The target was a phosphotyrosine protein phosphatase I domain-containing protein.

Target sequence: MKRSFKGSDSLVPNNILINDIYKNAINTHNGANMTAKAKVLFICQHNSGRSQIAEAYLRKLYGDHFEIESAGFEPAEEINPLVVKVMKEDDIDLTDKNPRSVFELFKSGKLYDHVITVCHDSESRCPIFPGITKRWHWPFPDPSVAEGNESEKLEAVRKIRDMIKTWLVDPPEGTINFQSLMKS

Starting binder sequence: SAADVEEFINIVIEYVRDENPDATEQLDEMRDLRRQLRRGGSVEELFDAIFDVFMRYRRWKRARQ

A model of the two together, with the target as the first chain:
């Protein structure tokens, strides 16, 4: 049985100390502190589909350049099984991944440089992550509401997966472009 | 920080209001927690309290489905 360390552990004092030490190390001029990866967070409502897809593909494409996580405001019990299936088509195995809570990430003192919300505009307002960060919105359909027989649901989820893949490598103008961030 | 927790409370309030404006009890509790934070209340205790109110909102929401 997998057990997460939640709710009973405040990392605020420890994270404050680590952040202070990190900031001080960056401010000293000894060069060793200049290689930190930019931190990226994808958020959807449940962290069972869209944000999991985005996290996994960005890690596959550019994981050497970014620290990448995903979370949801109301995390589901498990990743959407149709999402697991379509990700396996690209050799990405999500079967051991678990949805994560935005509350848990914030309580642990996590900080991010870029936060991307991936909810559709027709849903409730997609939550964001507090703090000084650049915030972006990528509206994708919710795979959990796909309708039809099994094959039709799978095709709908595959289309959503492919939309997310496209935005990661060739996004619309005016939003975050990960290829550009790697080259700069 | 207290500013980060206040922003988080604002985010939670907006989320709940947009999803279920009829959740007036939970919204009122969250706004009271925000007031307590603005008056200098304990950041850690108020964060734990907002999480508890949000979990009660989730149970309230599920009971109506």
């Amino acid at each position: 049985m997998k057990r997460s360390f939640k709710g009973s552990d405040s990392l605020v004092p420890n994270n404050i100390l680590i952040n202070d030490i990190y900031k001080n190390a960056i401010n000293t001029h000894n060069g060793a502190n200049m290689t930190a990866k930019a931190k990226v967070l994808f958020i959807c409502q449940h962290n069972s589909g869209r944000s999991q897809i985005a996290e996994a593909y960005l890690r596959k494409l550019y994981g050497d350049h970014f620290e990448i996580e995903s979370a949801g405001f109301e995390p589901a019990e498990e990743i959407n099984p149709l999402v697991v299936k379509v990700m396996k088509e690209d050799d990405i195995d999500l079967t051991d991944k678990n949805p994560r809570s935005v509350f848990e990430l914030f309580k642990s003192g996590k900080l991010y440089d870029h936060v991307i919300t991936v909810c559709h505009d027709s849903e409730s307002r997609c939550p964001i992550f507090p703090g000084i960060t650049k915030r972006w919105h990528w509206p994708f359909p919710d795979p959990s509401v796909a309708e039809g027989n099994e094959s039709e649901k799978l095709e709908a989820v595959r289309k959503i997966r492919d939309m997310i893949k496209t935005w990661l490598v060739d996004p619309p103008e005016g939003t975050i472009n990960f290829q550009s961030l790697m080259k700069s | 920080s207290a500013a980060d927790v206040e922003e988080f409370i604002n985010i939670v309030i907006e989320y709940v209001r947009d999803e279920n404006p009829d959740a007036t009890e939970q919204l009122d509790e969250m706004r009271d927690l925000r007031r307590q934070l603005r008056r200098g209340g304990s950041v850690e205790e108020l964060f734990d309290a907002i999480f508890d109110v949000f979990m009660r909102y989730r149970r309230w929401k599920r009971a109506r489905q």

All complex structures were predicted, and every effect on binding was computed from those models rather than measured.

The first mutant carried F47→N in helix 3 of the binder. The starting design could not be placed reliably on the target, so F47 had no assignable contacts. The mutation was computed to be unfavorable. The mutant also lacked a dependable pose, leaving no contacts to explain the result.

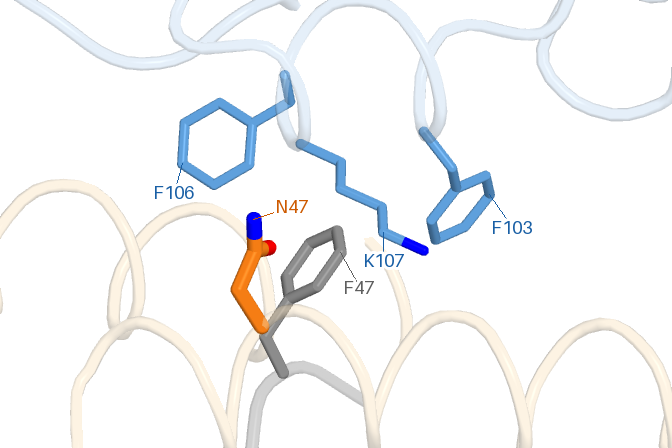
Binder mutation F47→N with target F103, F106 and K107, showing the old side chain in gray, the new one in orange and target residues in blue. Here and below, any dashes link polar atoms that lie close in one sampled model; some don't hold up in repeat predictions, and the text doesn't count them.

E7→L replaced a glutamate in helix 1 of the starting design, whose partners were likewise undefined. This mutant was a poorer predicted binder. Its placement remained uncertain, so the cost of trading a charge for a hydrophobic group could not be traced to an interaction.

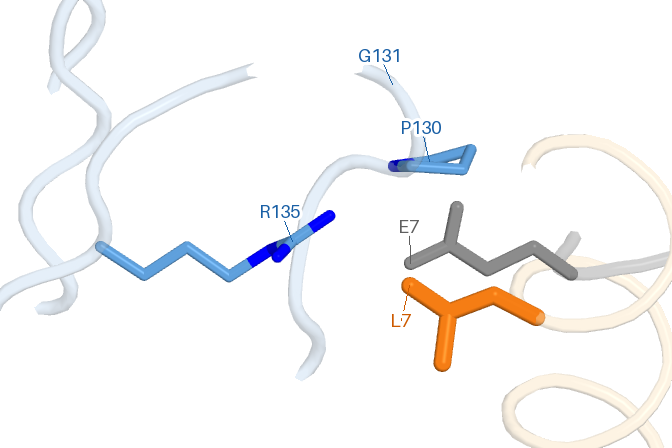
Binder mutation E7→L with target P130, G131 and R135.

V5→I added one carbon to another helix 1 residue with no established contacts. The modelled interaction was essentially unchanged. No reliable pose emerged, and the starting design remained the current lead.

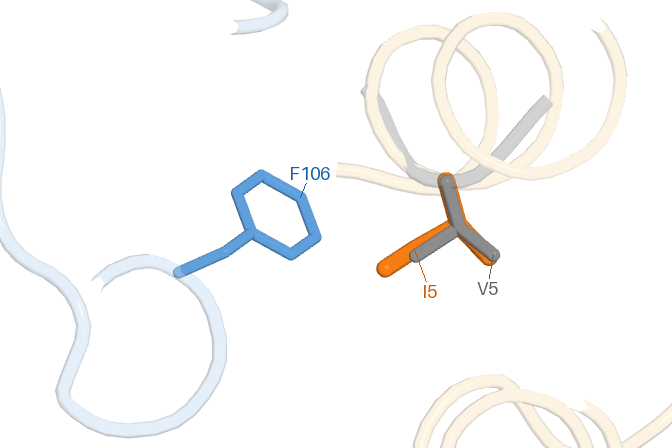
Binder mutation V5→I with target F106.

V5→L exchanged the same valine for leucine. The mutant was a better predicted binder and became the current lead. It adopted a well-defined pose in which L5 lay against target F106. Because isoleucine is the same size and had made little difference, shape probably mattered: leucine branches farther from the backbone, which suits a helix and may have helped it reach the aromatic ring.

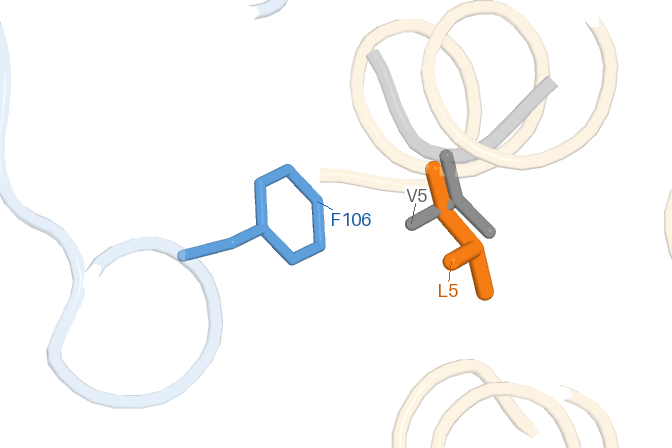
Binder mutation V5→L with target F106.

I11→L altered a helix 1 residue that touched target F73, I128 and P130 in the current lead. The modelled interaction became much weaker. The binder no longer had a trustworthy placement, suggesting that this hydrophobic patch depended on the particular shape of isoleucine.

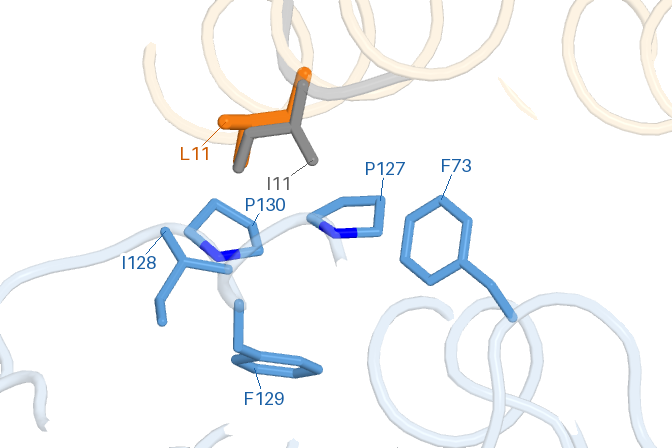
Binder mutation I11→L with target F73, P127, I128, F129 and P130.

D18→E lengthened an acidic helix 1 side chain that rested against target R125. By the score, the mutant was about level with the current lead, and D18 was retained. E18 kept the contact and formed a salt bridge with R125. The cost of ordering a longer, more flexible side chain may have offset that ion pair.

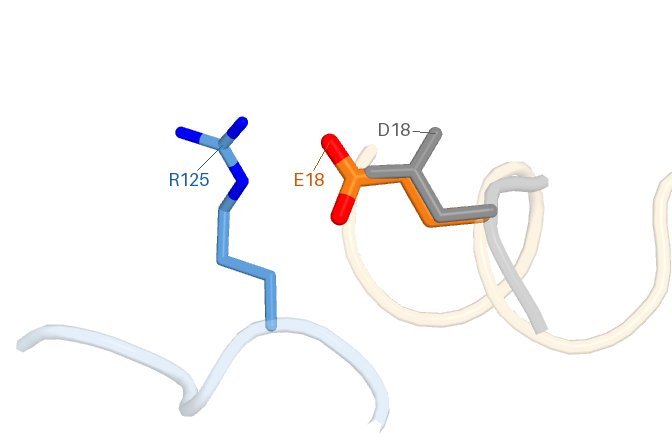
Binder mutation D18→E with target R125.

F8→Y added a hydroxyl to a helix 1 ring nestled among target F73, V102, F103, F106 and P130. The mutation was computed to be strongly unfavorable. The mutant could not be positioned with confidence. All five neighbors of F8 were nonpolar, so the hydroxyl would probably have had to shed water without gaining a hydrogen bond in return.

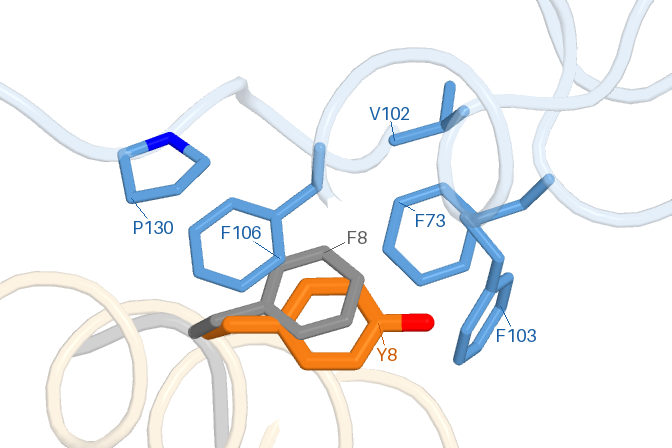
Binder mutation F8→Y, overlaid on the current lead's pose, with target F73, V102, F103, F106 and P130.

F47→D placed a carboxylate in helix 3, where the phenylalanine of the current lead contacted target F103, F106 and K107. The mutant was a far poorer predicted binder. Its pose was unresolved, despite the possibility of pairing with the lysine. Together with the earlier asparagine result, this suggested that a short polar side chain could not replace a large ring against the two target phenylalanines.

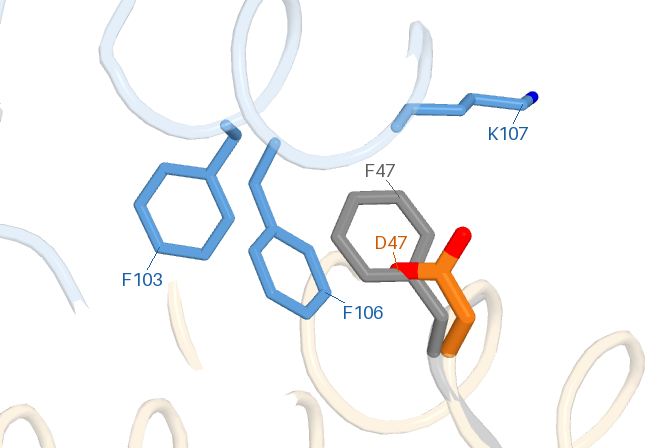
Binder mutation F47→D, overlaid on the current lead's pose, with target F103, F106 and K107.

F51→Y added a hydroxyl to a helix 3 ring that leaned on target F103. The modelled interaction became much stronger, and V5→L + F51→Y became the current lead. Y51 still touched F103 and acquired no new partner, so the contacts did not explain the size of the gain. Unlike position 8, this site may have allowed the hydroxyl to stay in water.

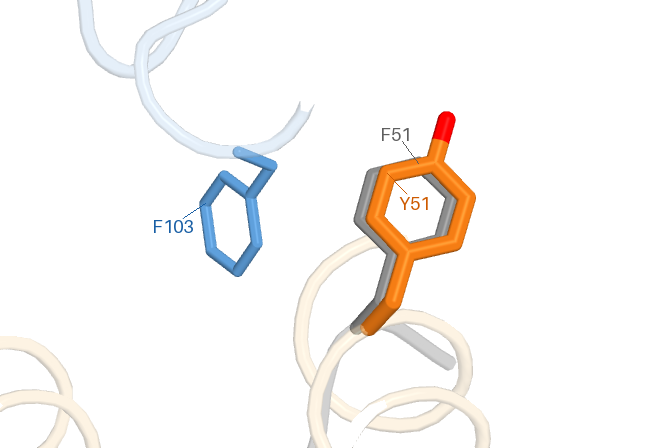
Binder mutation F51→Y with target F103.

I11→V removed one carbon from the helix 1 side chain that met target F73, I128 and P130. This mutant was markedly inferior by the score. V11 still reached F73 and I128 but lost P130. Valine preserved the branching of isoleucine and leucine had preserved its volume, so the site appeared to require both.

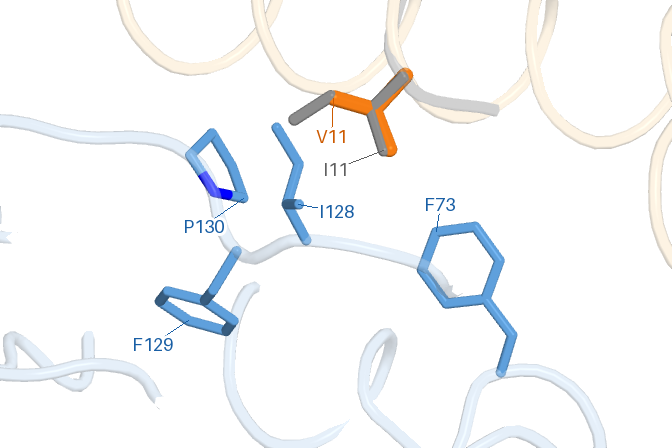
Binder mutation I11→V with target F73, I128, F129 and P130.

D4→L replaced an aspartate near the start of helix 1 that lay against target F106. The mutation was computed to be favorable and joined the current lead. L4 contacted the same ring. Leucine probably offered it a better-matched nonpolar surface and avoided the partial burial of a charge.

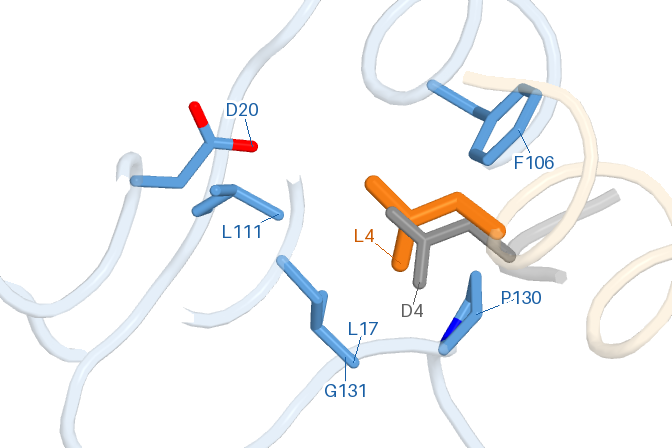
Binder mutation D4→L with target residues including F106, L111 and P130.

E7→Y changed a helix 1 glutamate that now touched target P130, hydrogen-bonded to the backbone of target G131 and formed a salt bridge with target R135. The result was a much poorer predicted binder. No dependable pose was obtained, plausibly because a bulky neutral ring could not reproduce the polar interactions of the carboxylate.

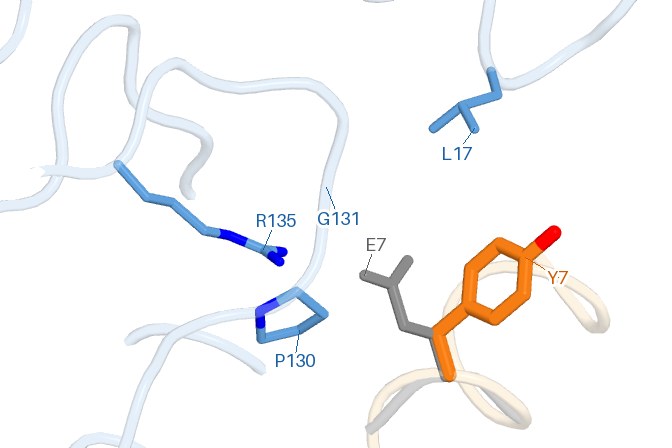
Binder mutation E7→Y, overlaid on the current lead's pose, with target L17, P130, G131 and R135.

F54→L substituted an aliphatic side chain for a helix 3 ring in contact with target F73, E74 and F103. The modelled interaction weakened sharply. The placement of the binder became uncertain, suggesting that hydrophobicity alone was insufficient and that a broad, flat ring was needed to span these residues.

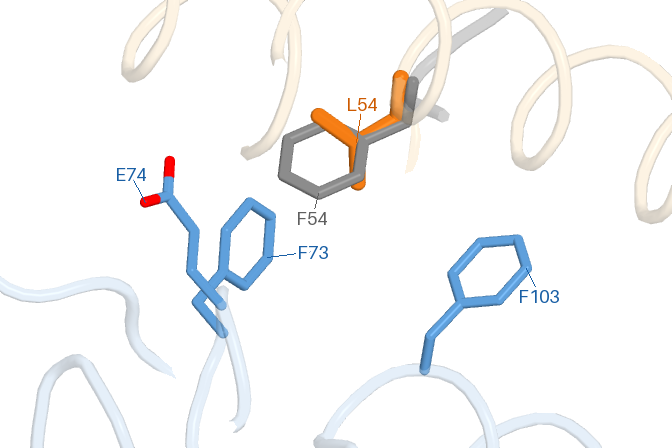
Binder mutation F54→L with target F73, E74 and F103.

E7→V put a small branched residue in place of the glutamate that engaged target P130, G131 and R135. The mutant was far inferior to the current lead by the score. The binder shifted, bringing V7 against target F129 and T133. Binder L4 gained target L111, and binder E14 paired with target R135. However, binder F8 and I11 both lost target P130, and I11 also lost target I128. Since leucine, tyrosine and valine had all fared poorly at position 7, the polar bonds of the glutamate probably helped hold helix 1 in register.

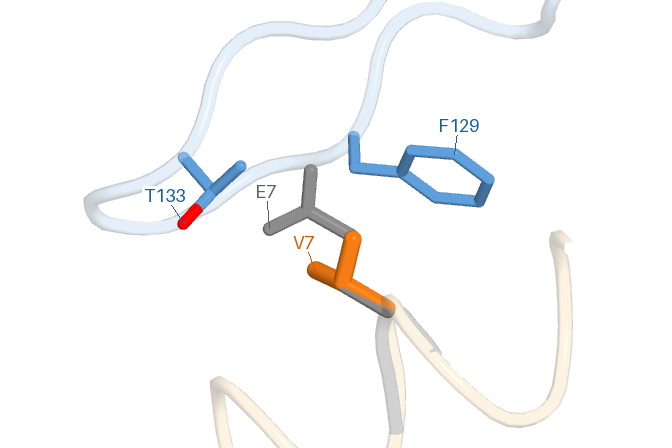
Binder mutation E7→V, with the current lead overlaid on the mutant's pose, beside target F129 and T133.

E19→R reversed the charge of a helix 1 residue that hydrogen-bonded to target Q45 and sat close to the similarly charged target E74. The mutant was superior by the score and became the current lead. R19 lay against target S124 and hydrogen-bonded to the backbone of target R125. Elsewhere, binder L4 gained target P130, while binder V12 lost target F73. Relief of charge repulsion and the new backbone bond likely outweighed the loss of the bond to Q45.

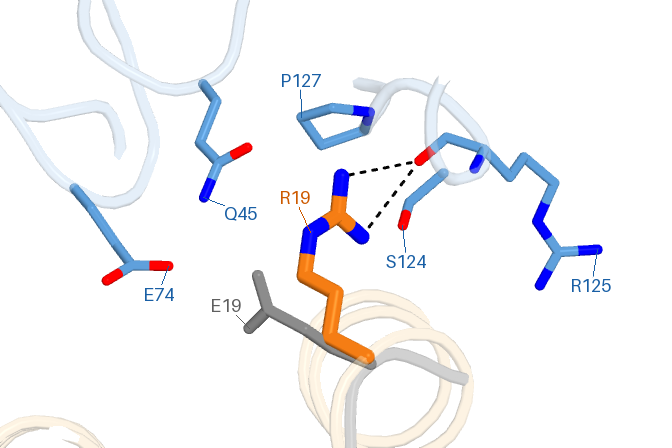
Binder mutation E19→R with target Q45, E74, S124, R125 and P127.

The best design overall carried D4→L + V5→L + E19→R + F51→Y. It was a far better predicted binder than the starting design, and its interface was modelled with confidence.

Final binder sequence: SAALLEEFINIVIEYVRDRNPDATEQLDEMRDLRRQLRRGGSVEELFDAIYDVFMRYRRWKRARQ

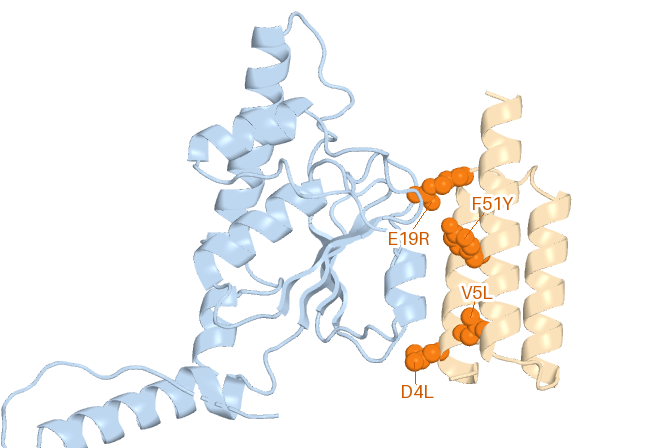
The final complex, with the target in pale blue, the binder in pale orange and side chains that differ from the start as orange spheres.

Overall, the predictions favored a closely fitted hydrophobic face, formed by binder helices 1 and 3, over target F73, F103, F106, I128 and P130. On the binder, this meant phenylalanine at positions 8, 47 and 54, isoleucine at 11, tyrosine at 51, and leucine at 4 and 5. Around that face, the models preferred glutamate at 7, for target G131 and R135, and arginine at 19, for the backbone of target R125. Either acidic residue served at 18. Binder Y15 hydrogen-bonded to target Q45 and E74, and salt bridges joined binder E14 to target R125, binder D48 to target K107, and binder R58 and K61 to target E74, although these binder positions were not varied. The predictions argued against a hydroxyl at 8, short polar residues at 47, loss of the ring at 54, altered size or branching at 11, uncharged hydrophobic residues at 7, and a negative charge at 19 beside target E74.